User: The target is a CinA C-terminal domain-containing protein from Burkholderiales: MELKKLLSYLKDNRLVVATAESCTAGLIAGRLADATGVGSSLEVGYVVYSPQAKCRLLGVSQQTIDRFGLTSEEVAREMALGALERSEASVAIADTGVADEPPEGSEVPAGTICFAWALRGDDGTRLFSETRHFDGSRNAVRRSAADYALERIPHYHGSAGG

The starting design is a 92-residue minibinder: GKYEASLDNKDFDIDIDVVNDVLIFEISAKDDNGKEVSDPAKVPIKPGRRAIIEFKFEGFNVHLNFPKADDPDDNKFELIISKGDKEKILRR

The predicted pose of the binder on its target:
């Protein structure tokens, strides 16, 4: 990932990032903070590793977790919206996924990560989500997910005309 | 309101409403085994504000544009369901 290019994009477009991280456990925020000059481009990082933390801190619905499971775009979207609403950020990025070992009874393959991006604009909210599969060890999956989450910001910011 | 759409031999049921300043969007279809699957999204929306929601559902791209309206009772929208070069557009 070209981190300096991403940071320039964020600054040029006055985008301020919040994160809502489960399996990456702070790697999205940390990866962005590796950039010299990150300054005001990163406002807050939420690490909501337990289901209860997702509900308590970001307002994720227990019904959504019960209906769709923790590794779902539905949960990721609620995490992103929650982080956006509870911050001064203009972009909130969420992830939830299975880096190496699915919960007992789950059919979600290891390496499956669900993402959401919630963008605050002057005229309203734009919400996007994806499911991706990453190969490799637990930490390779987590690092790839963090890079992917950041790399998609220009795509969704630029493509959400309307 | 409730709507229906078809594209590429797949039938979709669509629910789009605003309740207590929350845009509620849900798209449903049958999967390959005949099981009903759905994907809801709820976005807080204030009067005079828009929302855009985009994700993939059952291999189709789904894009909802809920534009800002001058009339608070007017729930206009444009929904695009697409796959490759094929698309179905619903407008109210």
């Amino acid at each position: 990932m070209e981190l300096k290019k991403l940071l320039s994009y964020l600054k040029d477009n006055r985008l301020v990032v919040a994160t809502a991280e489960s399996c990456t456990a702070g790697l999205i925020a940390g990866r962005l903070a590796d950039a010299t000059g990150v300054g005001s481009s990163l406002e807050v990082g939420y690490v909501v590793y337990s289901p209860q933390a997702k509900c308590r801190l970001l307002g994720v619905s227990q019904q959504t977790i019960d209906r769709f499971g923790l590794t779902s775009e539905e949960v990721a979207r609620e995490m992103a919206l929650g982080a956006l609403e509870r911050s001064e950020a203009s972009v909130a990025i969420a992830d939830t996924g299975v880096a190496d070992e699915p919960p007992e009874g789950s059919e979600v393959p290891a390496g499956t990560i669900c993402f959401a991006w919630a963008l605050r604009g002057d005229d309203g909210t734009r919400l996007f989500s994806e499911t991706r599969h990453f190969d490799g060890s637990r930490n390779a999956v987590r690092r790839s997910a963090a890079d992917y989450a950041l790399e998609r910001i220009p795509h969704y910011h630029g493509s959400a005309g309307g | 309101g409730k709507y229906e759409a078809s594209l590429d031999n797949k039938d979709f049921d669509i629910d789009i409403d605003v309740v207590n300043d929350v845009l509620i969007f849900e798209i449903s279809a049958k999967d390959d085994n005949g099981k009903e699957v759905s994907d809801p999204a709820k976005v807080p929306i204030k009067p005079g504000r828009r929302a855009i929601i985009e994700f993939k559902f059952e291999g189709f791209n789904v894009h909802l544009n809920f534009p800002k309206a001058d009339d608070p009772d007017d729930n206009k929208f444009e929904l695009i369901i697409s796959k490759g070069d094929k698309e179905k557009i619903l407008r109210r």

Where do they meet?

Expert: The binder's fifth strand pairs, backbone to backbone, with the target's Asp123 to Ser129 stretch. Its fourth strand lies against a helical surface bearing the target's Arg67, Phe68, Glu74, Arg77 and Leu81. Every structure and binding effect described here is computed, not measured.

User: With the starting design as the reference, what happens with binder Arg50 to Ser and Glu54 to Ile?

Expert: Both residues take part in the strand pairing, while Arg50 forms a salt bridge with target Asp123 and Glu54 rests on target Phe128. The variant ranks far lower. It has no reliable bound structure, so contacts cannot show which change is responsible.

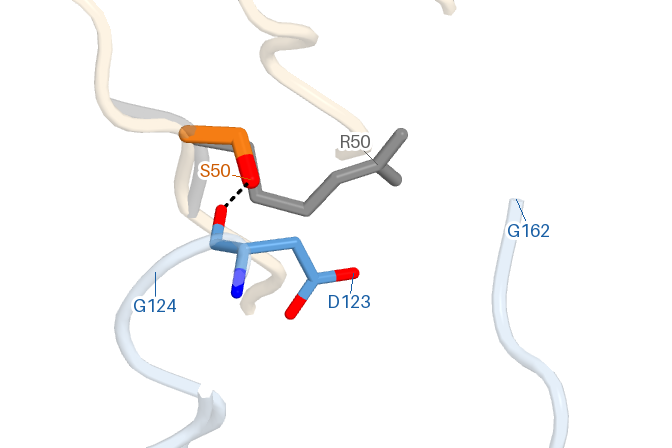
Binder Arg50 to Ser near target Asp123 and Gly124, with the old side chain gray, the new one orange and target residues blue. The close-ups each come from a single predicted structure, whose polar contacts are dashed; some don't hold up in repeat predictions, and the text doesn't count them.

User: What about binder Glu54 to Asp with Phe55 to Tyr?

Expert: Glu54 makes backbone hydrogen bonds with target Leu127 and Ser129, and Phe55 leans on target Arg77. Computed binding goes down sharply. Tyr55 still meets Arg77, but Asp54 loses the Ser129 bond. Binder Ala41 also leaves Arg77, and the Arg50 salt bridge disappears. These conservative changes may together shift how the strand sits.

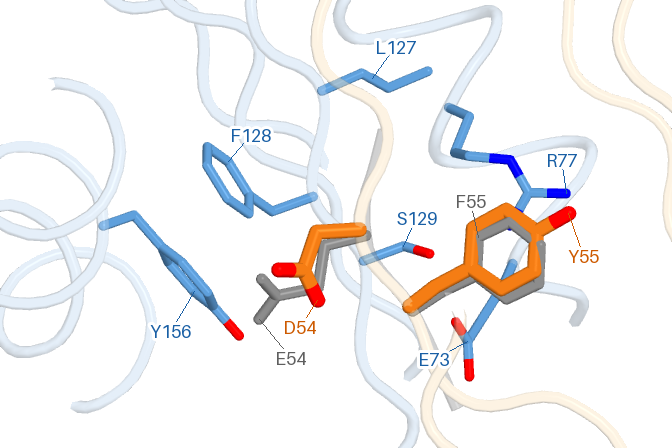
Binder Glu54 to Asp and Phe55 to Tyr, with target Arg77, Leu127, Phe128 and Ser129.

User: And binder Asp39 to His with Glu54 to Trp?

Expert: Asp39 forms a salt bridge with target Arg77 while touching the like-charged Glu74, and Glu54 lies against target Phe128. The pair is predicted to destabilize the complex greatly. No dependable placement emerges. Tryptophan might crowd the paired strands, though its effect is not isolated.

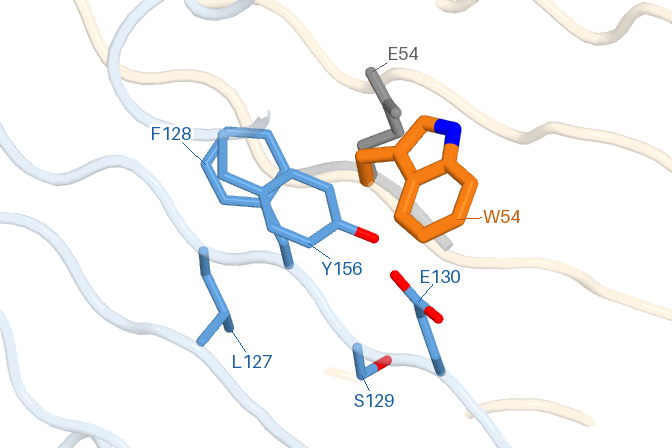
Binder Glu54 to Trp, overlaid on the reference pose, near target Phe128, Ser129 and Tyr156.

User: How do binder Ala51 to Met and Ile53 to Asn fare?

Expert: Ala51 only grazes target Thr125, as Ile53 does target Leu127. These changes are expected to hurt badly. The binder's position becomes uncertain. Since strand side chains alternate sides, these two may support the binder's own fold, where extra bulk or polarity could be disruptive.

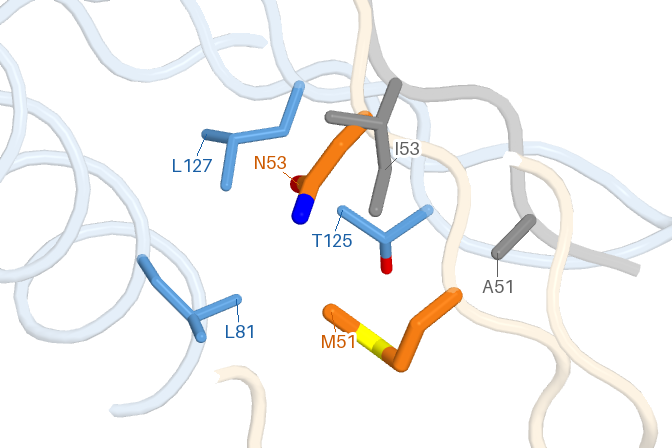
Binder Ala51 to Met and Ile53 to Asn, with target Leu81, Thr125 and Leu127.

User: Suppose the binder takes Ala51 to Lys and Phe55 to Val.

Expert: Ala51 has little contact with target Thr125, whereas Phe55 sits against target Arg77. Computed binding goes far down, and no trustworthy arrangement is found. Lysine may not fit alanine's space, or valine may cover Arg77 poorly, but there are no contacts to check either idea.

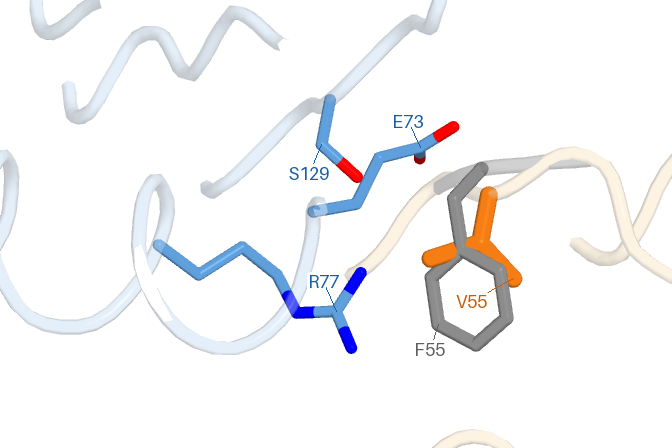
Binder Phe55 to Val, overlaid on the reference pose, with target Glu73, Arg77 and Ser129.

User: What do binder Arg49 to Thr and Arg50 to Glu do?

Expert: Arg49 hydrogen-bonds to the backbone of target Asp122 and lies along Asp123 and Gly124, while Arg50 pairs with the charge of Asp123. This variant ranks lower. Thr49 touches only Asp123. Glu50 keeps the strand pairing and gains a salt bridge to target Arg126, but puts negative charge beside Asp123. Binder Ala41 and Phe55 also leave target Arg77. The acidic loop probably prefers long, positive neighbors.

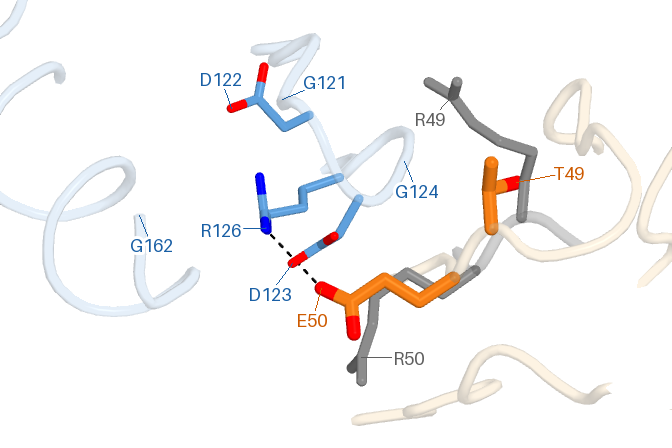
Binder Arg49 to Thr and Arg50 to Glu, with target Asp122, Asp123 and Arg126.

User: What about binder Asp39 to Phe with Arg49 to Ser?

Expert: Asp39 meets target Glu74 and Arg77, and Arg49 holds the target loop at Asp122. The changes are predicted to destabilize the complex severely. Phe39 touches Arg77 without a salt bridge, binder Phe55 loses that arginine, and Ser49 scarcely reaches the loop. Giving up polar contacts in both areas may explain the drop.

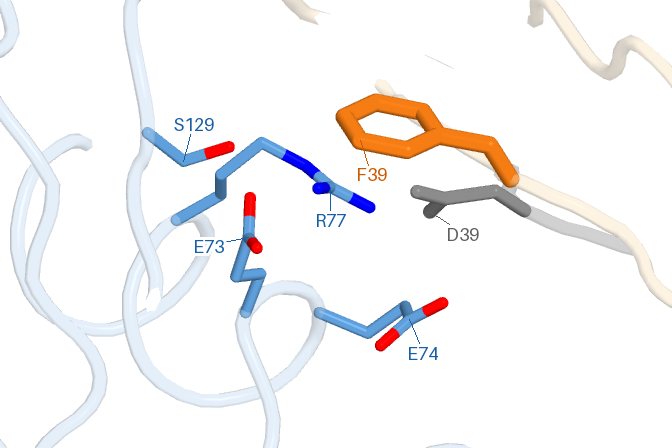
Binder Asp39 to Phe among target Glu73, Glu74 and Arg77.

User: And binder Ser38 to Glu with Lys42 to Trp?

Expert: Ser38 hydrogen-bonds to target Arg67, and Lys42 just brushes target Leu81. Computed binding is about unchanged, so the starting design remains the reference. Glu38 forms a salt bridge with Arg67, while Trp42 lies on target Glu78 and Leu81 and hydrogen-bonds to the former. Binder Ile52 gains target Phe128, but Arg50 loses its salt bridge, so gains and losses may cancel.

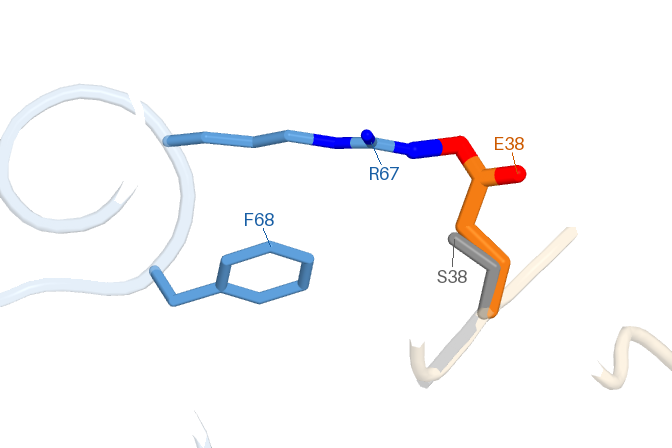
Binder Ser38 to Glu beside target Arg67 and Phe68.

User: How do binder Glu36 to Thr and Pro40 to Leu fare?

Expert: Glu36 has no lasting target contact. Pro40 touches target Phe68 and Glu74, with a backbone hydrogen bond to Arg77. The pair is expected to help, and this variant becomes the reference. Leu40 keeps the Phe68 and Arg77 contacts but leaves Glu74, binder Val43 gains target Leu81, and Thr36 stays out of the interface. Leucine may suit the aromatic ring, and threonine generally favors strands, so either could contribute.

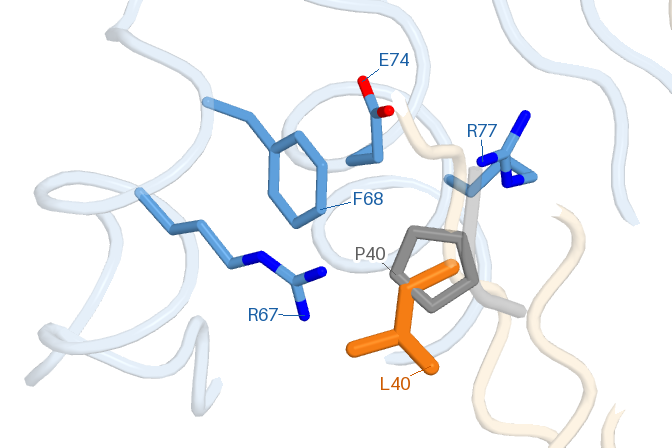
Binder Pro40 to Leu with target Phe68, Glu74 and Arg77.

User: From that reference, what about binder Val43 to Gln and Arg49 to Asn?

Expert: Val43 sits against target Leu81 and Thr125, and Arg49 here bonds to the backbone of target Gly121 and Asp122. Computed binding goes down. Gln43 keeps its contacts and adds a hydrogen bond to the Thr125 backbone. Asn49, however, touches only target Gly124, and binder Arg50 no longer nestles against Asp123. The looser hold on the loop is the likelier cause.

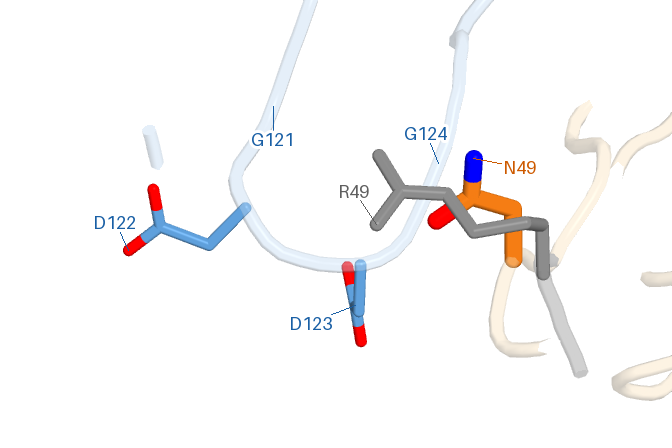
Binder Arg49 to Asn beside target Gly121 through Gly124.

User: Suppose the binder takes Pro44 to Ile and Ile53 to Tyr.

Expert: Pro44 rests on target Leu81, and Ile53 now rests on target Leu127. The variant ranks much lower. Tyr53 retains Leu127, but Ile44 merely skims target Glu85. Binder Ala41 loses target Arg77, and Val43 loses Leu81 and Thr125. The larger ring may push the fourth strand away, although removing proline could also matter.

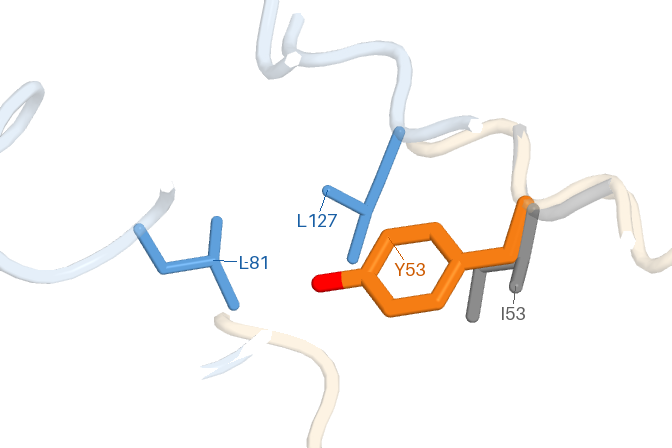
Binder Ile53 to Tyr with target Leu81 and Leu127.

User: What happens with binder Asp39 to His and Pro44 to Asn?

Expert: Asp39 pairs with target Arg77 close to Glu74, and Pro44 covers target Leu81. Predicted stability stays about level, and the reference stands. His39 touches target Glu73, and Asn44 hardly meets Glu85. Binder Leu40 gains a backbone hydrogen bond to Glu74, while Val43 loses Leu81. Relief of charge repulsion may offset the losses. This tolerance also casts suspicion on Trp54 and Tyr53 in the earlier pairs.

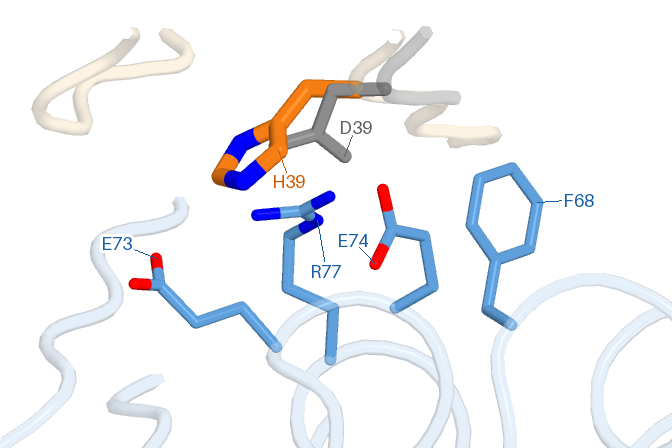
Binder Asp39 to His among target Glu73, Glu74 and Arg77.

User: And binder Asp39 to Ser with Arg49 to Lys?

Expert: Asp39 faces both the attraction of target Arg77 and the repulsion of Glu74, while Arg49 bonds to the backbone of target Gly121 and Asp122. Computed binding goes up, making this variant the reference. Ser39 hydrogen-bonds to both Glu74 and Arg77. Lys49 keeps the Asp122 bond and still lies along target Asp123 and Gly124. A small neutral hydroxyl plausibly suits a spot bordered by opposite charges.

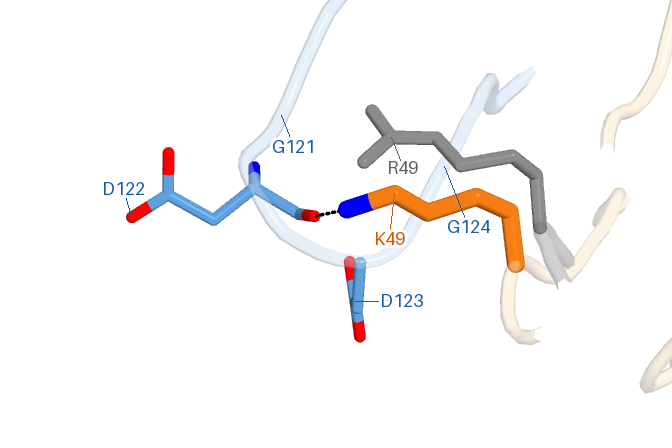
Binder Arg49 to Lys beside target Gly121 through Gly124.

User: What about binder Lys49 to Arg with Asn75 to Asp?

Expert: Lys49 holds the target loop at Asp122, and Asn75, in a binder loop, has no regular target partner. The variant ranks about the same and is not kept. Arg49 regains the bond to target Gly121, Asp75 remains unengaged, and binder Lys68 forms a salt bridge with target Asp123. Either long, positive residue seems acceptable at position 49.

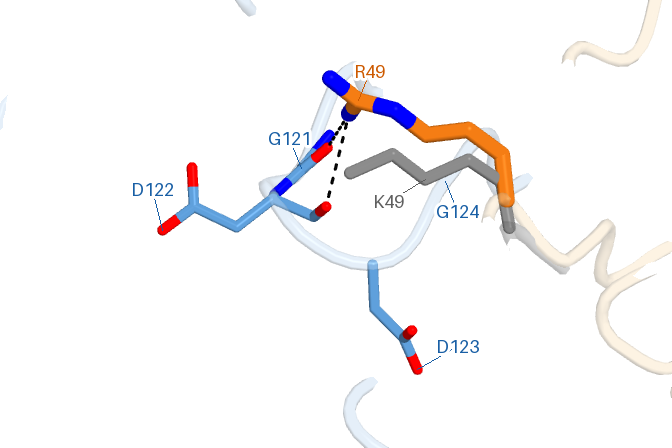
Binder Lys49 to Arg with target Gly121, Asp122, Asp123 and Gly124.

User: How about binder Lys49 to Arg with Asn65 to Asp?

Expert: Lys49 runs along target Asp122 to Gly124, while Asn65, on the sixth strand, makes no consistent target contact. The pair is expected neither to help nor to hurt appreciably, so the reference stays. Arg49 bonds to the backbone of target Gly121 and Asp122, and Asp65 finds no partner. Since restoring arginine again matters little, Ser39 probably drives the earlier gain, though it is never changed alone.

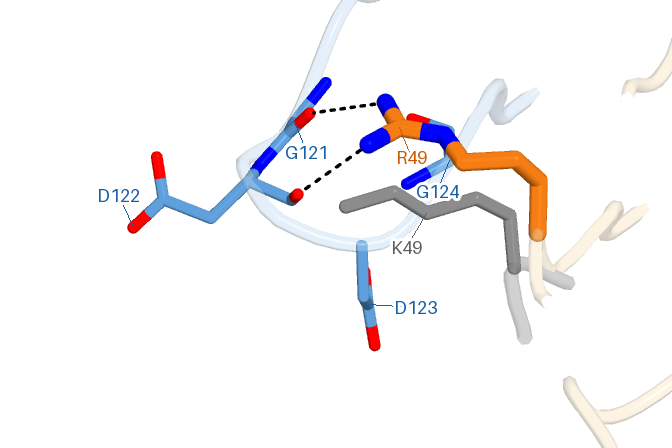
Binder Lys49 to Arg near target Gly121 through Gly124.

User: Which design ranks highest overall?

Expert: The binder carrying Glu36 to Thr, Asp39 to Ser, Pro40 to Leu and Arg49 to Lys ranks far higher than the start, with a confidently predicted interface.

Its sequence is: GKYEASLDNKDFDIDIDVVNDVLIFEISAKDDNGKTVSSLAKVPIKPGKRAIIEFKFEGFNVHLNFPKADDPDDNKFELIISKGDKEKILRR

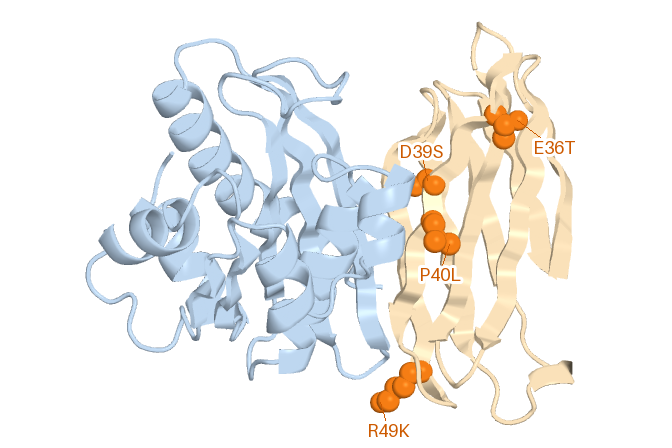
The final complex, with the target pale blue, the binder pale orange and side chains that differ from the start as orange spheres.

User: What does this target want from a binder?

Expert: The predictions favor a strand whose positions 50, 52 and 54 pair with the backbone of target Asp123, Thr125, Leu127 and Ser129. Here Arg50, Ile52 and Glu54 also lay their side chains on target Asp123, Arg126 and Phe128, respectively. Lysine or arginine at binder position 49 reaches the acidic loop.

On the helical surface, they favor a small neutral hydrogen-bonding residue at binder position 39, between target Glu74 and Arg77. Nonpolar binder residues surround it: Leu40 on target Phe68, Ala41 and Phe55 on Arg77, and Val43 on Leu81 and Thr125. Binder Glu26 supplies a salt bridge to target Arg67, though no variant tests it.

The predictions disfavor short side chains at binder position 49, and every variant altering Arg50, Ala51, Ile53, Glu54 or Phe55 ranks lower, although paired changes leave individual blame uncertain. Overall, they favor preserving that stretch of the fifth strand and refining the fit around positions 39 and 40.